Designing a minibinder for a putative HTH-type transcriptional regulator

Target, a putative HTH-type transcriptional regulator: MVEKRTSGRPPDVAAGQAVKAAALQLIREKGYAKMSIAAIATKAGVARQTLYNKWTSKAELVLDAVFEETGRYASEPSAEAGEHCAEQLEAFLVDVFSHLTLDGDPLRALIAAAQEDEGFRTVFRERFVLPREKIVTALLQRAQQRGELGAERDAEMLSAFIHGAFWYRLLNGQPVTPALAKSITEEVFAR

Starting binder: SKEALEAELAALEALRKTLAKLVEAVDKDMKENGPTKESKATMDMLDKMNDKVMERNEKVKIALQ

The two are predicted to dock like this:
């Protein structure tokens, strides 16, 4: 019997972490379409009725499992990384890349699922992709307001270039590194 | 229509809750009395029903956006 969660501490933090790991592993091994809620429950060691009762869709389960644990996909650039937006962007990318390296490749698994399932792609774009585009665009617009980046530059397009540069590495099975973060930042802020 | 989709979503939610209770009952029976060919087949059927309800729920929610 799995207890329904209320406020405060999640009722089963270890179970939530196990569900995340199981979902990501099954996406990598079987693909999103072949993954079932029952298989996730079995691999995670949780009662399947817990998953059936808690989530209304497979897409929501996968995204909640990834987002609920880390906040790494919701992080924002920190002014403590430096006075200039270039320093803040580089530090932000280094932080994002460190989570992609430490937890295996969760972003690649989510992208693959989005290519196979239109419903998942819709939710993934709305809850993950677009918010991250806005975070980077806002930083670049702030750089333009401070005179650190040319006012004529297209901040939305630059944000797309930034994301494209490291997504390309991940989709080709290559690492994302602090050196890449530095290179991306230098190209965006070229003087 | 929006009203028809909202009614379907409510029905799917009620069905999802009922299926979760049935899964729990079968799981409890299997733990107490051991699994049988019949209880395993029942659980497999319930799992497949849950998958379809969740899939339809997702499509209805997207259509309501």
């Amino acid at each position: 019997m799995v207890e329904k969660r209320t406020s405060g501490r999640p009722p089963d933090v270890a179970a939530g972490q196990a569900v995340k790991a199981a979902a990501l592993q099954l996406i990598r091994e079987k693909g999103y379409a072949k993954m079932s809620i029952a298989a996730i429950a079995t691999k995670a060691g949780v009662a399947r009725q817990t998953l059936y009762n808690k989530w209304t869709s497979k897409a929501e389960l996968v995204l909640d499992a990834v987002f609920e644990e880390t906040g790494r996909y919701a992080s924002e650039p920190s002014a403590e990384a430096g006075e200039h937006c270039a320093e803040q962007l580089e530090a932000f990318l280094v932080d994002v890349f460190s989570h992609l390296t430490l937890d295996g490749d969760p972003l690649r698994a989510l992208i693959a699922a989005a290519q196979e399932d239109e419903g998942f792609r819709t939710v993934f774009r709305e809850r993950f992709v677009l918010p991250r585009e806005k975070i980077v665009t806002a930083l670049l617009q702030r750089a333009q307001q401070r005179g650190e980046l040319g006012a004529e530059r297209d901040a939305e397009m630059l944000s797309a270039f930034i994301h494209g540069a490291f997504w390309y590495r991940l989709l080709n099975g290559q690492p994302v590194t602090p050196a890449l973060a530095k290179s991306i930042t230098e190209e965006v802020f070229a003087r | 229509s929006k009203e028809a989709l909202e009614a379907e979503l409510a029905a799917l939610e009620a069905l999802r809750k009922t299926l979760a209770k049935l899964v729990e009952a079968v799981d409890k029976d299997m733990k107490e009395n051991g699994p049988t060919k019949e209880s395993k087949a029942t659980m497999d059927m319930l799992d497949k029903m849950n998958d379809k309800v969740m899939e339809r729920n997702e499509k209805v929610k997207i259509a309501l956006q």

All structures and binding outcomes here are computed predictions, not measurements.

1. Problem: How is binding expected to respond to A to P at position 20 and D to E at position 27 of the starting binder, the first template? Solution: It is likely impaired, so the template stays. In helix 1, binder A20 grazes target Q49, Y52 and N53, and binder D27 grazes target Q49. The candidate cannot be placed reliably. Proline may disrupt the helix, though the two changes are not tested apart.

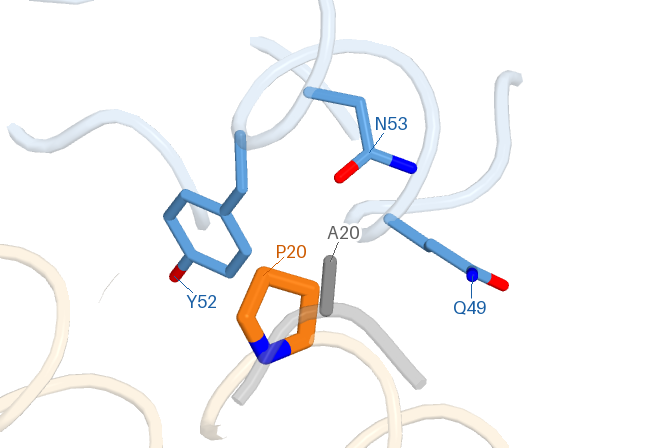
A to P at position 20 is shown with target Q49, Y52 and N53 (old side chain gray, new one orange, target residues blue). Throughout, dashed lines are the polar contacts of just the one model drawn; some don't hold up in repeat predictions, and the text doesn't count them.

2. Problem: Is binding preserved with K to H at position 17? Solution: Yes, it is predicted to be essentially preserved. Binder K17 has no steady partner, whereas histidine hydrogen-bonds to target N53. The added bond brings no clear benefit, and the template keeps lysine.

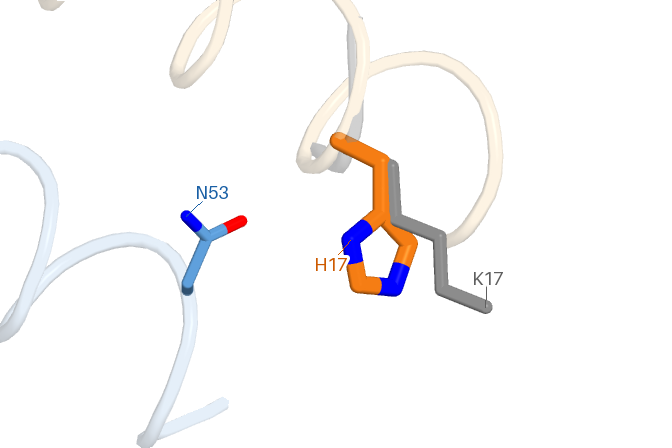
K to H at position 17 is shown with target N53.

3. Problem: Should N to Y at position 50 keep, gain or lose binding? Solution: It is likely to lose binding and is set aside. Binder N50, in helix 2, rests against target Y52. Tyrosine also reaches target I37 and hydrogen-bonds to the backbone of target L51 and W55. Binder L19, A20 and L46 gain contacts with target Y52, but binder M54 loses that ring and binder E58 leaves target S57. The bulk may shift the interface into a poorer fit.

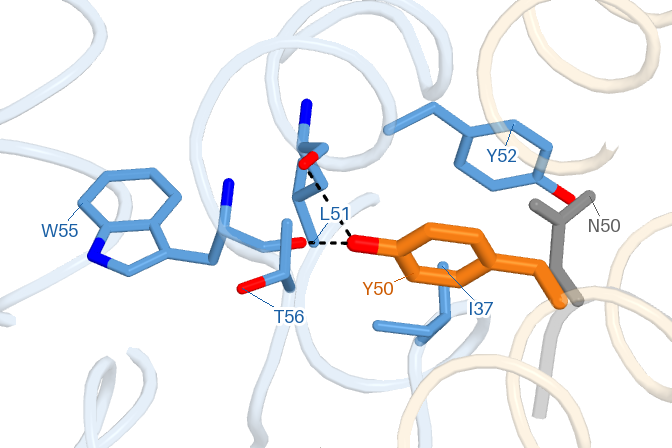
N to Y at position 50 is shown with target I37, L51, Y52 and W55.

4. Problem: What is expected from K to R at position 17, M to K at position 43 and E to S at position 58? Solution: Binding is likely much impaired, and the template stands. Binder M43 lies against target R48 and binder E58 against target S57, but the candidate has no dependable placement. Lysine beside that arginine could cause repulsion, although no change is isolated.

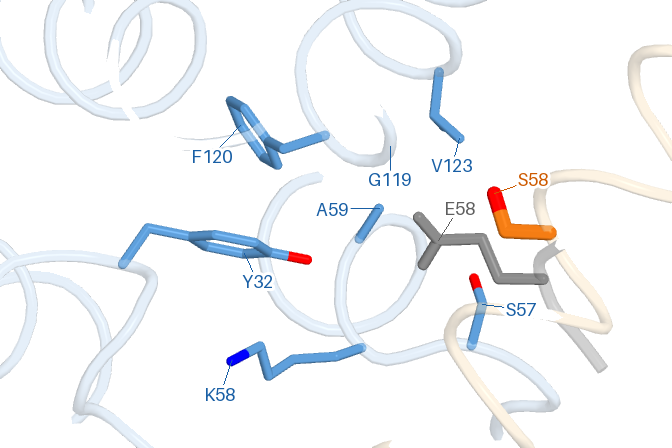
E to S at position 58 is shown with target S57, A59, G119 and V123.

5. Problem: Is binding preserved with M to Q at position 49 and E to Q at position 58? Solution: It is predicted to improve, and this candidate becomes the template. Binder position 49 has no steady contact before or after. Binder E58 touches target S57 and sits near the like charge of target D117, while the neutral glutamine settles against target G119. Relief of repulsion is plausible, but the credit belongs to the pair.

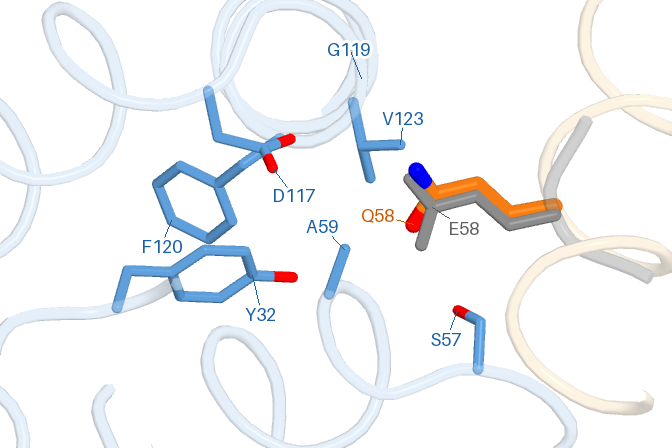
E to Q at position 58 is shown with target S57, D117 and G119.

6. Problem: Is M to K at position 54 expected to keep, gain or lose binding? Solution: It is likely to lose a great deal, so methionine stays. Binder M54 nestles among target I37, Y52, T56 and S57, and with lysine no reliable complex emerges. This lone change suggests that the site suits a nonpolar side chain and tolerates a positive charge poorly.

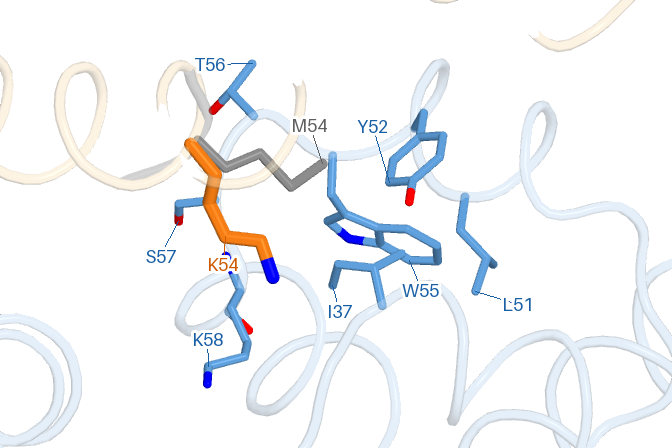
M to K at position 54 is overlaid on the template's pose, with target I37, Y52, T56 and S57.

7. Problem: What is the expected outcome of R to E at position 16, V to L at position 23 and M to S at position 54? Solution: Binding is likely far weaker, and the template stays. Binder R16 hydrogen-bonds to the backbone of target Y52 and N53, and binder V23 fits against target R48, Q49 and Y52. Glutamate cannot donate those bonds, and serine offers little of methionine's nonpolar surface. With the candidate's position uncertain, any of the three changes could contribute.

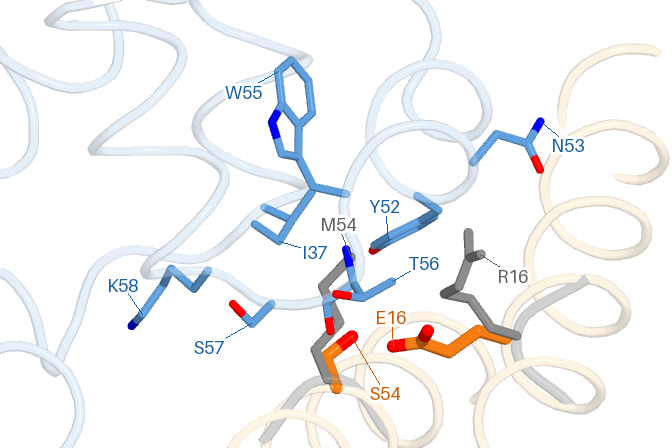
M to S at position 54 and R to E at position 16 are overlaid on the template's pose, with target I37, Y52, N53 and T56.

8. Problem: Does binding survive Q to L at position 49, N to K at position 57 and Q to D at position 58? Solution: It is predicted to fall sharply, and nothing is kept. In the template, binder N57 hydrogen-bonds to target T56 and binder Q58 touches target G119. The candidate docks unreliably. Lysine may break that bond, and aspartate may restore repulsion with target D117.

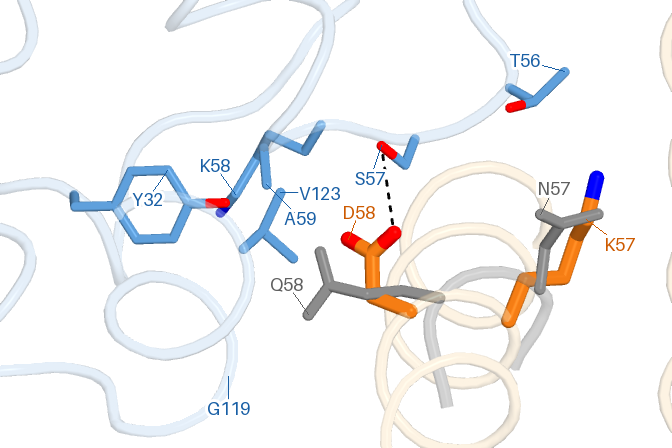
Q to D at position 58 and N to K at position 57 are shown with target T56, S57 and G119.

9. Problem: Should D to E at position 47 with N to E at position 50 keep, gain or lose binding? Solution: A large loss is likely, so both are dropped. Binder D47 forms a salt bridge with target R48, hydrogen-bonds to target Y52 and touches target A38. The candidate has no trustworthy pose. A longer acid may spoil that geometry, while binder E50 would add a second negative charge beside the same ring.

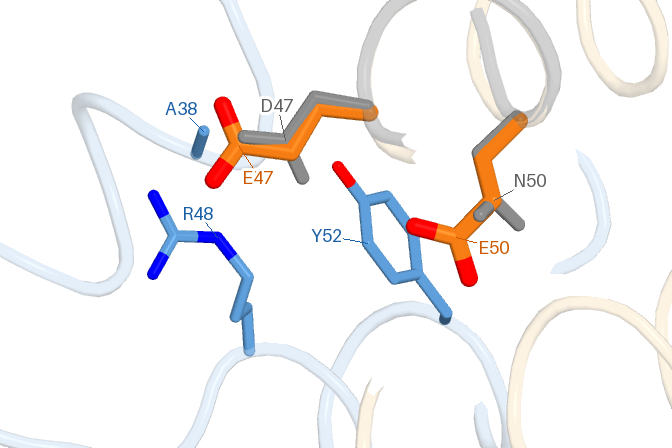
D to E at position 47 and N to E at position 50 are overlaid on the template's pose, with target A38, R48 and Y52.

10. Problem: What is expected from E to S at position 13 and M to V at position 54? Solution: Binding is likely much impaired, leaving the template unchanged. Binder E13 only brushes target T56, whereas binder M54 is well enclosed. The candidate's contacts are uncertain, but a short, branched valine failing to fill methionine's space is the likelier cause.

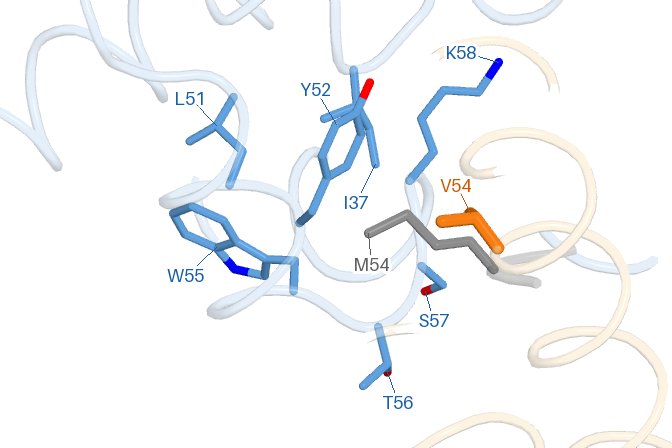
M to V at position 54 is shown with target I37, Y52, T56 and S57.

11. Problem: Is binding preserved with N to V at position 50? Solution: It is predicted to be preserved and improved, and valine enters the template. Like asparagine, it lies against target Y52. Binder K17 gains a hydrogen bond to the backbone of target N53, and binder D47 loses touch with target A38. A compact nonpolar group probably suits the ring better than an amide, without the rearrangement that tyrosine brings.

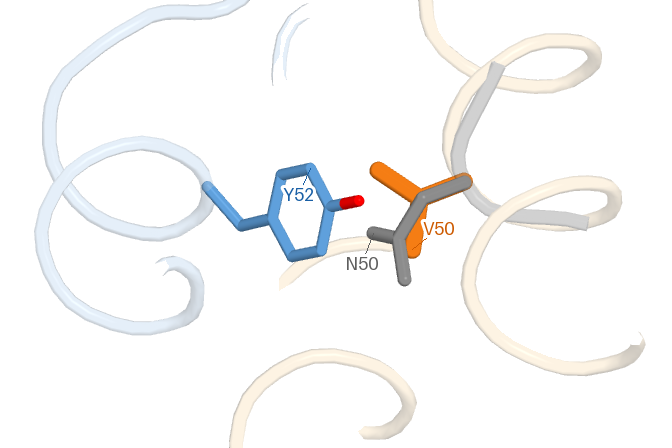
N to V at position 50 is shown with target Y52.

12. Problem: Is K to R at position 61 expected to keep, gain or lose binding? Solution: It is likely to keep it, and the template retains lysine. Binder K61 hydrogen-bonds to target T56, which arginine only skims, so that bond seems to matter little.

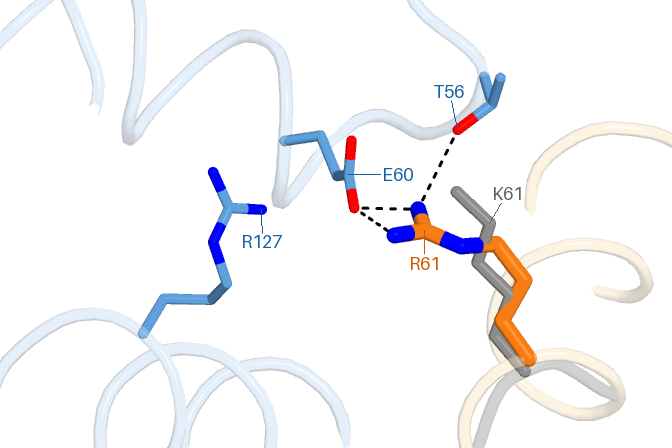
K to R at position 61 is shown with target T56, E60 and R127.

13. Problem: What is the expected outcome of M to I at position 54, K to T at position 61 and Q to N at position 65? Solution: Binding is likely far weaker, and none is adopted. Isoleucine holds target T56 and S57 but trades target Y52 for I37. The shorter residues at binder positions 61 and 65 lose hydrogen bonds to target T56 and E126, respectively. Binder K17 also releases target N53, though binder D47 regains target A38. The losses may add up.

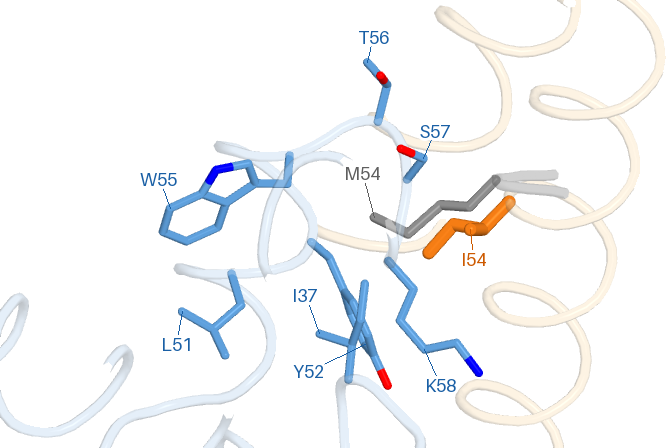
M to I at position 54 is shown with target I37, Y52, T56 and S57.

14. Problem: Is binding preserved with R to N at position 16, M to Y at position 54 and K to L at position 61? Solution: No, it is predicted to drop steeply, and the template stands. No convincing complex forms. Asparagine may be too short to reach the target backbone at Y52 and N53, tyrosine may crowd methionine's site, and leucine's side chain cannot hydrogen-bond to target T56.

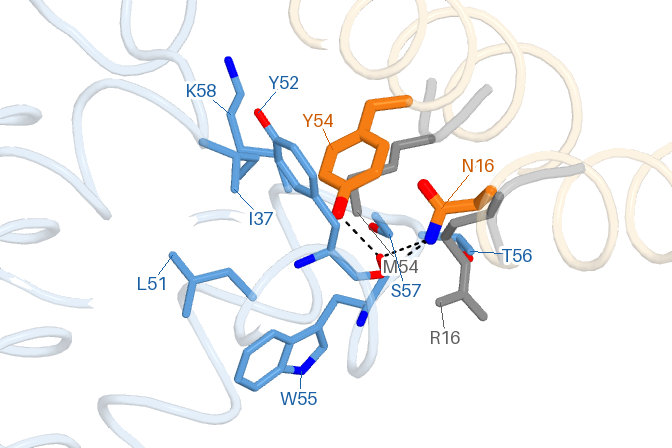
M to Y at position 54 and R to N at position 16 are shown with target I37, Y52, T56 and S57.

15. Problem: Should K to H at position 17 keep, gain or lose binding in the current template? Solution: It is likely to keep it, and lysine again stays. Binder K17 now bonds to the backbone of target N53, and histidine both bonds to and leans on that residue. The two appear interchangeable.

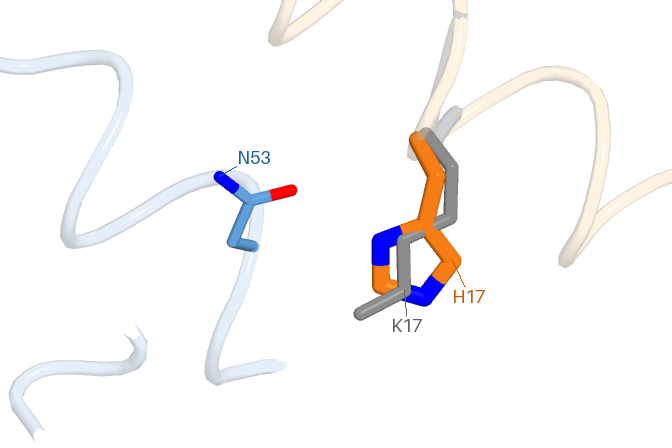
K to H at position 17 is shown beside target N53.

16. Problem: What is expected from E to S at position 24? Solution: Binding is likely comparable, and the template is unchanged. Both side chains touch target Q49, suggesting that this contact needs neither glutamate's length nor its charge.

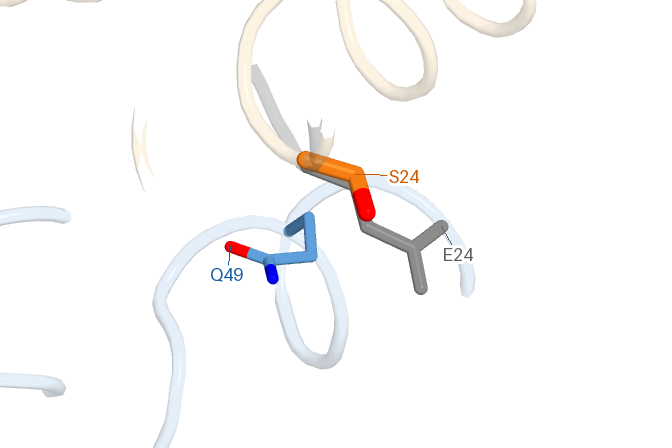
E to S at position 24 is shown with target Q49.

17. Problem: Is binding preserved with D to R at position 27 and M to F at position 54? Solution: No, a large reduction is predicted, and neither is kept. Binder D27 hardly reaches target Q49, while binder M54 fits against target Y52, T56 and S57. The candidate's placement is unresolved. A rigid ring may not fit where methionine bends, though arginine could also contribute.

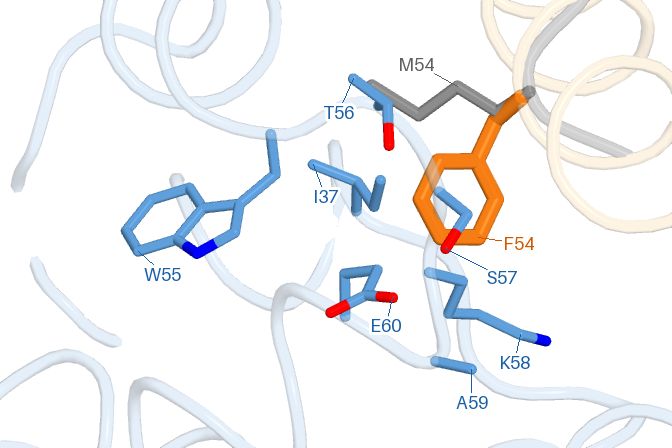
M to F at position 54 is overlaid on the template's pose, with target I37, T56 and S57.

18. Problem: Should E to A at position 32, Q to L at position 58 and I to N at position 62 keep, gain or lose binding? Solution: A gain is likely, and all three enter the template. Binder position 32 makes no steady contact either way. Leucine retains glutamine's contacts, now target G119 and V123, and adds target A59. Asparagine keeps isoleucine's contact with target T122 and adds a hydrogen bond to the backbone of target G119. Binder K61 exchanges its bond to target T56 for a salt bridge with target E60. Nonpolar packing and new polar pairings may both help.

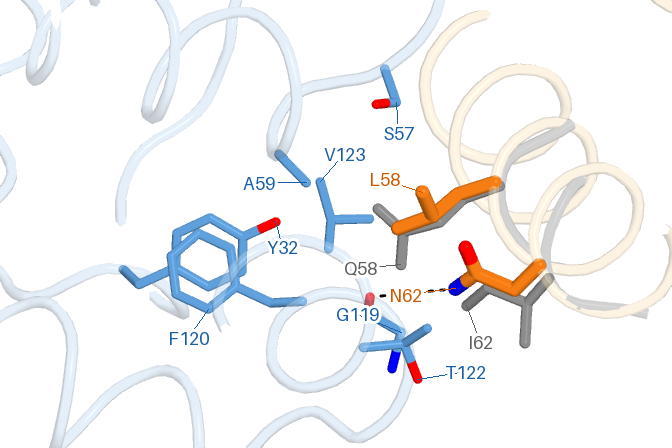
Q to L at position 58 and I to N at position 62 are shown with target A59, G119, T122 and V123.

Candidate 18 is the best design, with a confidently modelled interface and far better predicted binding than the start: SKEALEAELAALEALRKTLAKLVEAVDKDMKANGPTKESKATMDMLDKQVDKVMERNLKVKNALQ

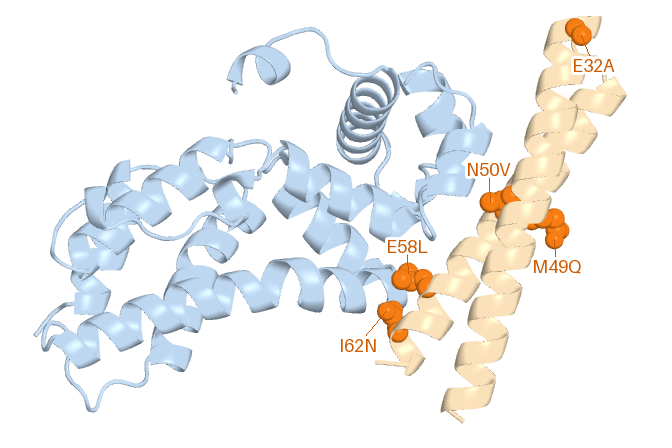
The final complex shows the target in pale blue and the binder in pale orange, with side chains that differ from the start as orange spheres.

The predictions favor a binder that surrounds target Y52, with R16 bonding to its backbone, D47 hydrogen-bonding to it, and nonpolar V23, V50 and M54 against it. Binder D47 also pairs with target R48, which binder M43 flanks. Farther along helix 2, they favor an uncharged residue at position 58, best seen as leucine together with N62 and K61. Binder positions 17, 24 and 61 tolerate the single changes tried.

The predictions disfavor a bulky ring at binder position 50 and every candidate that replaces M54, although only lysine is tested there alone. Combined changes also argue, less firmly, against proline in helix 1, lysine at position 43, aspartate at position 58, and replacing binder R16 or D47.